Target, the spore coat protein U (SCPU) domain-containing protein from Acidiphilium (possibly just one domain of it): MRWFLIAGFGILAATSPAAASLLNATCSLSATALAFGIYAPGARSADTASGSVTVTCTALLAVSGSYQLTASTGNAGTYTARQMSGTPTTLAYQLYTNASDSVVWGDGSGGTGVISGSFPLFILSSSQTLQFYGAIPPEQNIDAGSYSDVIIVTIEY

Starting design, a 67-residue minibinder: DNKLKLVAIAFYLYSEDDDNGEIEELIKELGKMKMKSPEDAMKKFEEFMKKIEEAEKKREERKKARQ

This is the structural model for those sequences.
């Protein structure tokens, strides 16, 4: 009989109200630029950088759920051969979901991945920051100048 | 619909010489900026590119003065 008192306490802690999905929340994004820095011609190793996306969701009731962040192809129009535009040439680069630079960040098609996250139960406001990664392959024959690309990041939830 | 869009800017400045480090500092500042909307991102990027263009012009004038 003394052993059953512990079970009664655990049962009371397990009750939860019906939690609404993130569809009942309003979410917004912010992101840092991905700045690779200055690169000299003939560099023998890849130039790498990271950036972040911050997801902030607000709700008037208790919500939980998962979301995905997708990235557009950029100016190249394809995930397999991303490039920054310069004048008169382009600079090959890639975006990754992971620090080891092995999963291309895209929309989940063609072997690309997405950046996934989830919010545990919250009310009013919750915020998370997720990392993304980029690399510029070495030994590219390019002209001096500035190189850039524009990526559209989309949250799905 | 719960689909949101944000413009992120991947940027790489390639230069053979950054003689006083001004361009490197501008790139570091860009990497720290938070971009909260497509309009905010494009405005901040335009302002950044103007500063880069100005710094590159100054660098070129210094190179000519040394020759």
């Amino acid at each position: 009989m003394r052993w059953f008192l512990i079970a009664g306490f655990g049962i009371l802690a397990a009750t939860s109200p019906a939690a609404a999905s993130l569809l009942n929340a309003t979410c917004s994004l912010s992101a840092t630029a991905l700045a690779f820095g200055i690169y000299a011609p003939g560099a023998r190793s890849a130039d790498t950088a990271s950036g972040s996306v911050t997801v902030t969701c607000t709700a008037l009731l208790a919500v939980s759920g998962s979301y995905q962040l997708t990235a557009s192809t950029g100016n190249a129009g394809t995930y397999t051969a991303r490039q920054m535009s310069g004048t008169p040439t382009t600079l090959a680069y890639q975006l990754y979901t992971n620090a080891s630079d092995s999963v291309v960040w895209g929309d989940g098609s063609g072997g690309t991945g997405v950046i996934s996250g989830s919010f545990p139960l919250f009310i009013l406001s919750s915020s998370q920051t997720l990392q993304f990664y980029g690399a510029i392959p070495p030994e590219q024959n390019i002209d001096a100048g500035s190189y850039s690309d524009v990526i559209i990041v989309t949250i799905e939830y | 619909d719960n689909k949101l869009k944000l413009v992120a800017i991947a940027f790489y400045l390639y230069s053979e010489d950054d003689d006083n480090g001004e361009i490197e500092e501008l790139i570091k500042e860009l990497g720290k900026m938070k971009m909260k909307s497509p309009e905010d991102a494009m405005k901040k990027f335009e302002e950044f590119m103007k500063k880069i263009e100005e710094a590159e012009k100054k660098r070129e004038e210094r190179k000519k003065a040394r020759q």

The site lay between two stretches of the target, roughly Cys27 to Pro41 and Ile142 to Tyr157. The binder laid its N-terminal strand along them, making backbone hydrogen bonds to both, while its two helices and their loops added contacts alongside. Nothing was measured in a lab: a prediction model supplied both the structures and the outcomes. Each step below changed the best design so far, called the parent, and was compared with it.

The first step changed Ala10 to Phe in the strand and Gly31 to Ile in the first helix, and the pair underperformed in silico. Ala10 had rested against target Leu34 and Tyr93 and made a backbone hydrogen bond to Asp149, whereas Phe only grazed Leu34 and Asp149. Ile31 picked up target Ala35. The ring may have been too bulky to let the strand settle, though either replacement could have been responsible. Neither was kept.

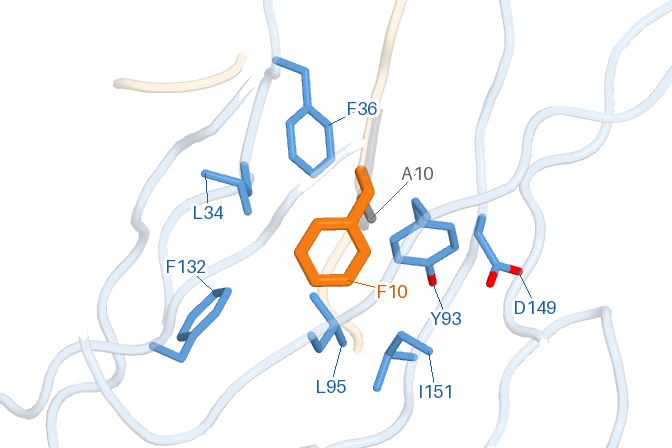
Ala10 to Phe near Leu34, Tyr93 and Asp149, with the old side chain gray, the new one orange and target residues blue. In every panel, a dashed line is a polar contact in that particular model; some don't hold up in repeat predictions, and the text doesn't count them.

Met33 to Leu left the prediction essentially level, so the parent stayed. Both side chains at this loop position only brushed target Ala31, Thr32 and Ala33, leaving little to gain or lose.

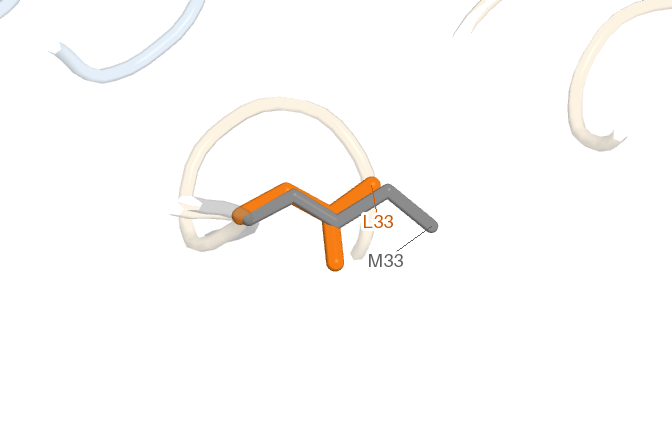
Met33 to Leu, with no target residue close enough to be drawn.

Lys3 to Leu together with Ala8 to Gly came out behind in the prediction and was dropped. Leu still touched target Thr154 but gave up the lysine's salt bridge to Glu156. Gly8 kept the backbone bond to target Ile151, although glycine generally makes a strand more flexible. Lost charge pairing and a looser strand were both plausible costs.

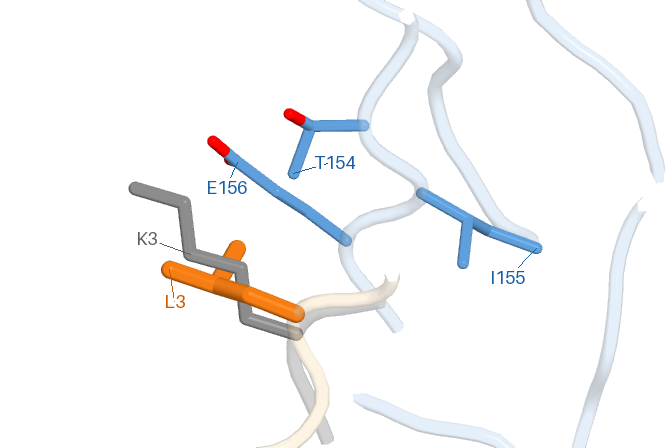
Lys3 to Leu beside target Thr154, Ile155 and Glu156.

With Ile27 to Leu, predicted affinity fell sharply and the parent stood. Ile27, in the first helix, had lain against target Gly37 and Ile38. The variant could not be placed reliably on the target, so no contacts explained why merely moving a side-chain branch cost so much.

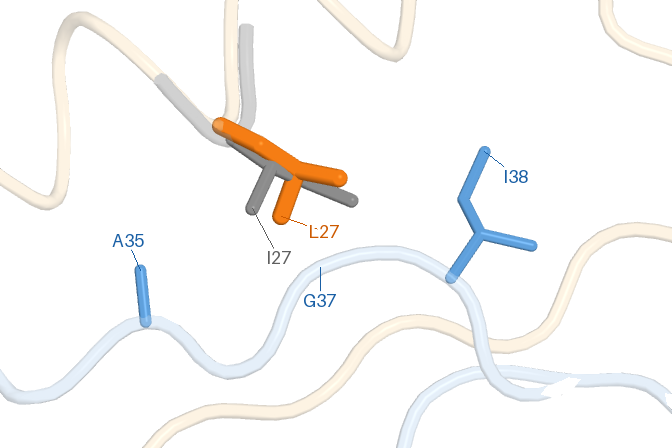
Ile27 to Leu near target Ala35, Gly37 and Ile38.

Phe11 to Thr with Tyr14 to Arg was a predicted loss and was discarded. Phe11 had covered target Ser146 to Ser148, with backbone bonds to Leu34 and Phe36. Thr bonded instead to Gly37, Tyr39 and Ser146 as the binder shifted. Tyr14, just past the strand, had touched target Tyr39, Pro41, Ile142 to Ala144 and Tyr147, but Arg reached only Ala144. Removing both rings may have let the strand slip.

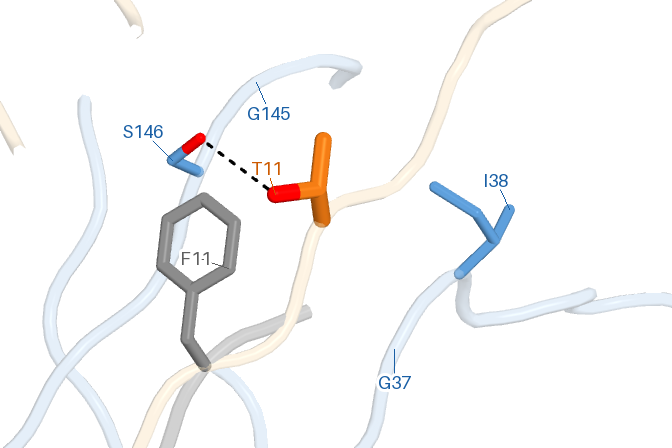
Phe11 to Thr near target Gly37, Ile38, Gly145 and Ser146, with the old binder laid onto the new pose.

Ala8 to Arg scored far below the parent and was set aside. Ala8 had made a backbone bond to target Ile151, and the variant yielded no dependable model of the complex. A long, charged side chain would probably be hard to bury beside target Ile151 and Val153.

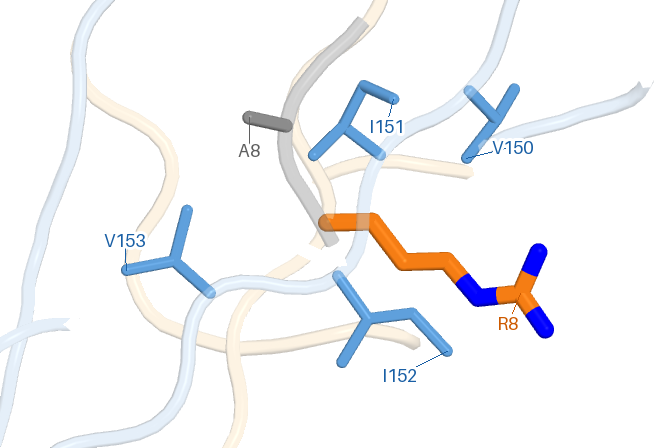
Ala8 to Arg beside target Val150, Ile151, Ile152 and Val153.

Leu13 to Tyr outperformed the parent in silico and took its place. At this end of the strand, Leu had touched only target Ser146. Tyr added Ile38 and Gly145, and its backbone formed hydrogen bonds to Gly37 and Tyr39. The broad ring seemed to span the two target stretches, perhaps holding the main chain where it could pair.

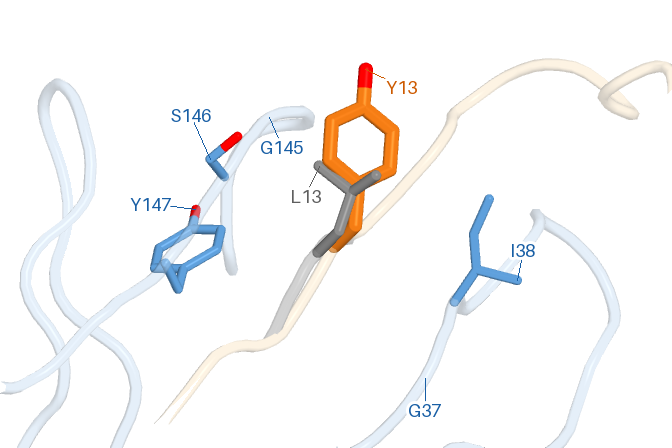
Leu13 to Tyr among target Gly37, Ile38, Gly145 and Ser146.

Predicted affinity rose with Asn20 to Tyr, which was carried forward. In the loop before the first helix, Asn had made no lasting contact with the target. Tyr lay against target Ile38, Ala40 and Ala43, probably shielding this nonpolar patch in a way that a short amide could not.

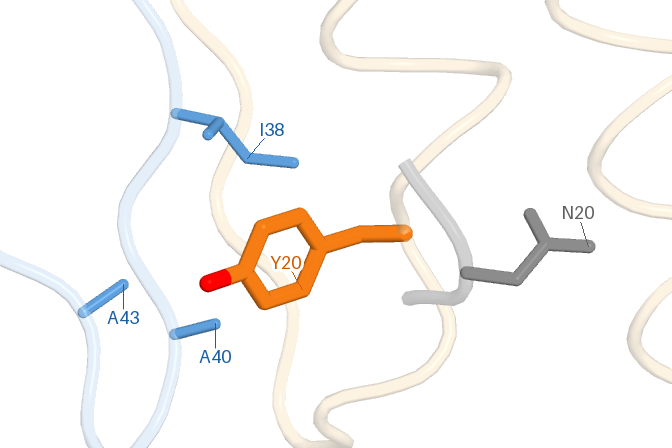
Asn20 to Tyr by target Ile38, Ala40 and Ala43, with the old binder laid onto the new pose.

Ala10 to Pro scored below the parent and was not retained. Pro traded target Leu34 for Met84, Asp149 and Ile151, while keeping Tyr93 and a backbone bond to Asp149. The extra contacts did not pay off, perhaps because proline lacks a backbone NH and fits poorly in the middle of a paired strand.

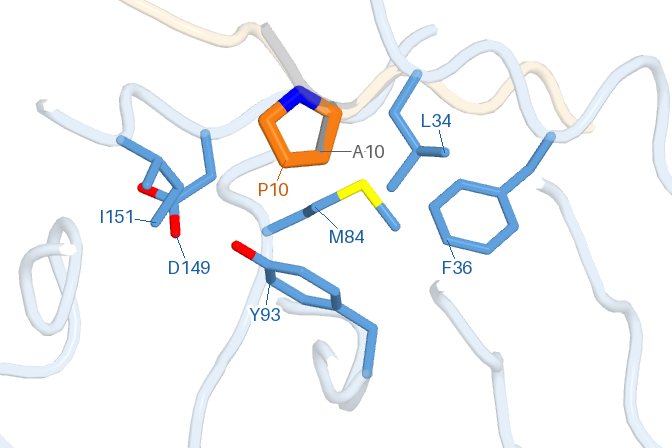
Ala10 to Pro among target Leu34, Met84, Tyr93, Asp149 and Ile151.

Lys5 to Glu combined with Ala8 to Ile gave a predicted gain, and both entered the parent. Glu lay on target Ile152 and Thr154, as Lys had by then. Ile8 kept the backbone bond to target Ile151 and added side-chain contacts with Phe132, Ile151 and Val153. A branched, strand-friendly hydrocarbon suits such neighbors, but neither replacement was tried alone, so the credit belonged to the pair.

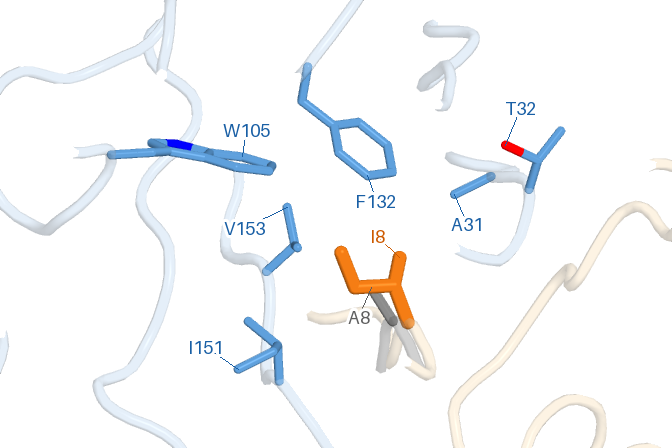
Ala8 to Ile near target Phe132, Ile151 and Val153.

Met35 to Gln was a large predicted loss, and Met stayed. This loop residue kept its backbone bond to target Ala31, so its own contacts did not account for the result. Elsewhere, binder Ile8 lost target Ile151 and binder Ile23 lost target Ile38. Met may have supported the binder's fold in a way that polar Gln could not.

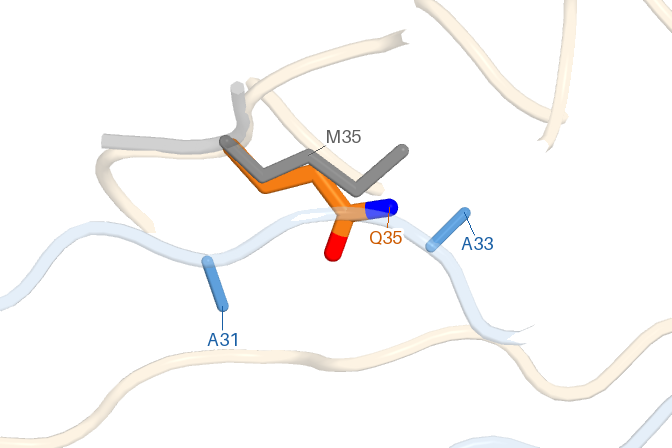
Met35 to Gln near target Ala31 and Ala33.

Ala10 to Leu with Phe11 to Val came out far behind in the prediction and went no further. Leu retained the alanine's contacts and added packing on target Asp149 and Ile151. Val preserved the backbone bonds to target Leu34 and Phe36 but no longer reached Ser146. Crowding at position 10, loss of the ring at 11, or both could have been the cause.

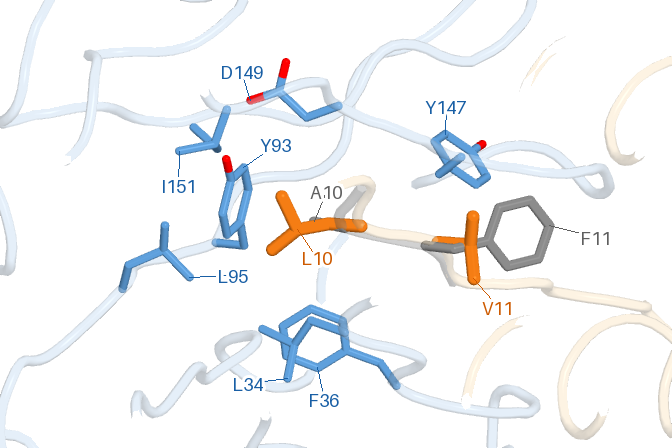
Ala10 to Leu and Phe11 to Val near target Leu34, Phe36, Tyr93, Asp149 and Ile151.

Glu16 to Met made no real difference in silico and was not adopted. Either residue touched only target Ala144, suggesting that this loop position cared little whether it was charged or nonpolar.

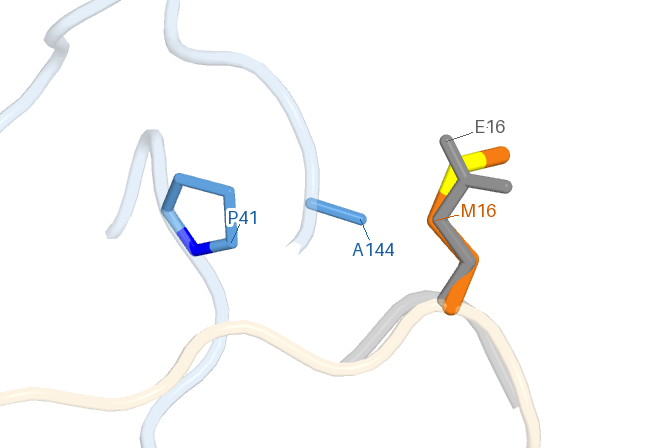
Glu16 to Met near target Pro41 and Ala144.

Glu5 to Asp scored about even with the parent, which kept Glu. The shorter acid stayed on target Ile152 and exchanged packing against Thr154 for a hydrogen bond to it, apparently a fair trade.

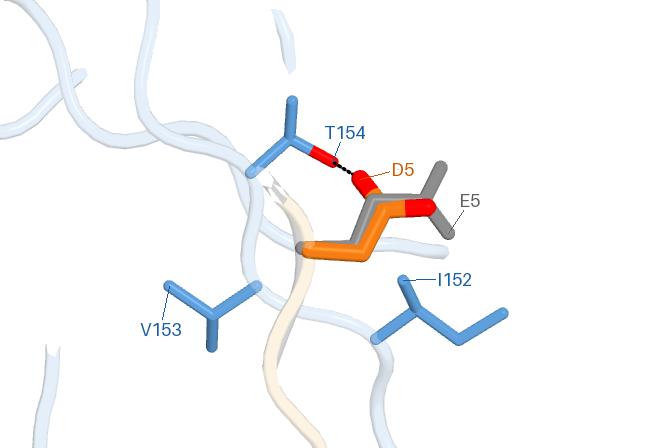
Glu5 to Asp beside target Ile152, Val153 and Thr154.

Tyr13 to Ser underperformed badly in silico, so Tyr remained. Ser held the backbone bond to target Gly37 but lost the one to Tyr39, along with all packing on Ile38, Gly145 and Ser146. Together with the Leu comparison, this suggested that a large, flat side chain secured this end of the strand.

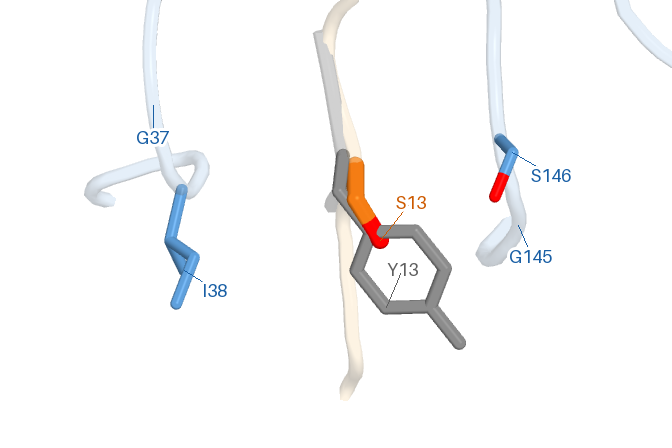
Tyr13 to Ser among target Gly37, Ile38, Gly145 and Ser146.

Predicted affinity dropped steeply with Glu5 to Val, and the parent was unchanged. Val left target Ile152 and Thr154 and only skimmed Val150 and Ile151, while binder Tyr14 lost target Tyr39. Lys, Glu and Asp had all maintained the Ile152 contact. A polar residue may help keep the strand aligned by marking which face points toward water.

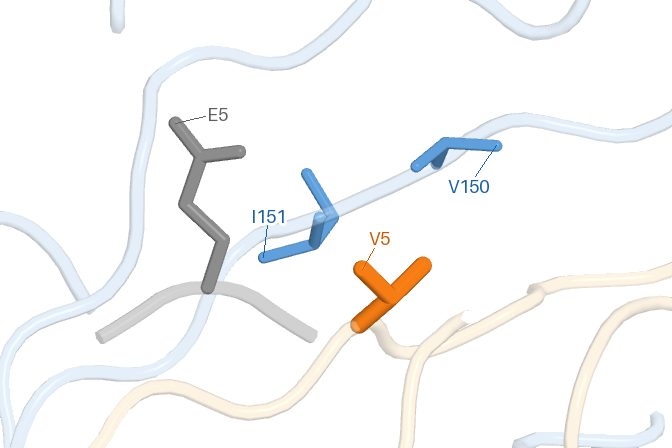
Glu5 to Val near target Val150 and Ile151, with the old binder laid onto the new pose.

Tyr12 to Trp was neutral in the prediction and was not taken up. Tyr already sat among target Phe36, Tyr39, Met84, Leu91, Ile136 and Tyr147. Trp kept these, added Ala46 and Ile142, and donated a hydrogen bond to the Ala46 backbone, though binder Tyr13 lost target Ile38. The pocket seemed to accept either ring without rewarding the larger one.

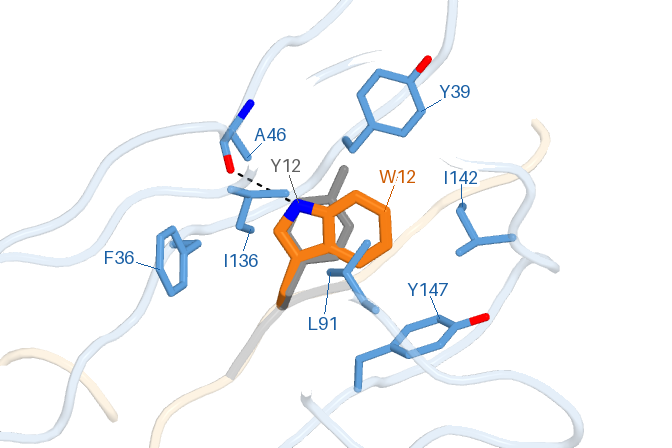
Tyr12 to Trp among target Phe36, Tyr39, Ala46, Leu91, Ile136, Ile142 and Tyr147.

Ile52 to Tyr, in the second helix, came out behind in the prediction and was left out. Ile had scarcely reached target Ser146, whereas Tyr pressed against it and hydrogen-bonded to its backbone. However, binder Val7 and Met42 both lost target Val150, which Ile9 picked up, and binder Ile23 lost target Ile38. The ring may have won its contact by disturbing the fit elsewhere.

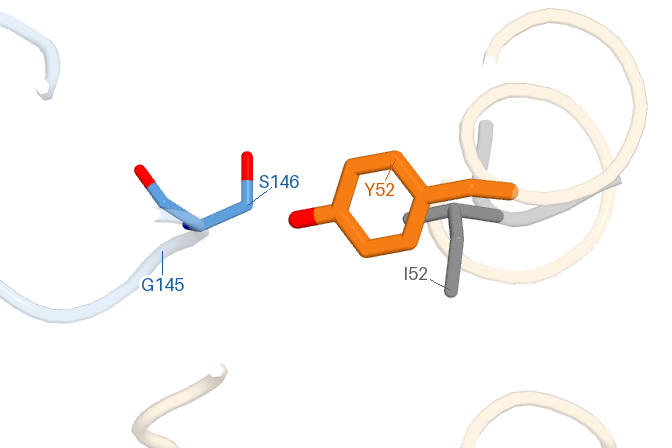
Ile52 to Tyr beside target Gly145 and Ser146.

The best design overall carried Lys5 to Glu, Ala8 to Ile, Leu13 to Tyr and Asn20 to Tyr. It scored far above the starting design in silico, with a confidently modelled interface.

Final design: DNKLELVIIAFYYYSEDDDYGEIEELIKELGKMKMKSPEDAMKKFEEFMKKIEEAEKKREERKKARQ

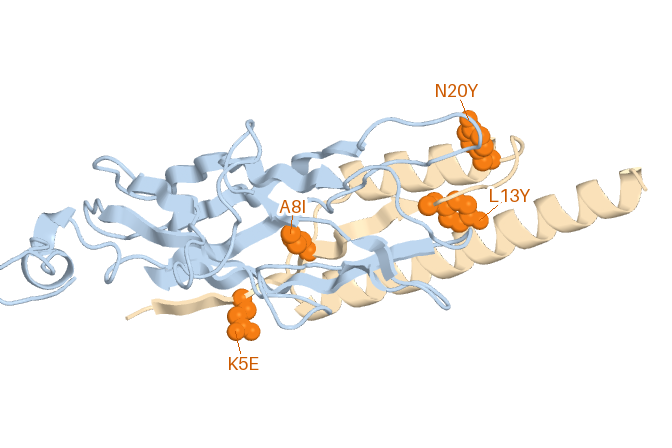
The final complex, with the target pale blue, the binder pale orange and the side chains that differ from the start as orange spheres.

For this target, the predictions favored a binder strand hydrogen-bonded along both sides, with positions 4, 6, 8, 10 and 12 facing a largely nonpolar groove. The best design had Leu at 4 and 6, neither of which was varied, and Ile at 8 against target Phe132, Ile151 and Val153. Position 10 did best as Ala, although only Pro was tried there alone. Position 12 accepted Tyr or Trp in the pocket around target Phe36 and Tyr147.

The clearest predicted gains came from Tyr at 13 and 20, both touching target Ile38. The predictions also favored a polar side chain at 5, where Glu and Asp did about equally well, and keeping Ile27 and Met35. Phe11 and Tyr14 looked worth preserving, as did Lys3 near target Glu156, but that evidence came only from paired replacements. Positions 16 and 33 tolerated the one change each received.

The replacements to avoid, going by the predictions, were Val at 5, Arg at 8, Pro at 10, Ser at 13, Leu at 27, Gln at 35 and Tyr at 52. Extra contacts at one position were not enough by themselves, and seemed to help only when the strand's pairing and the surrounding fit held up.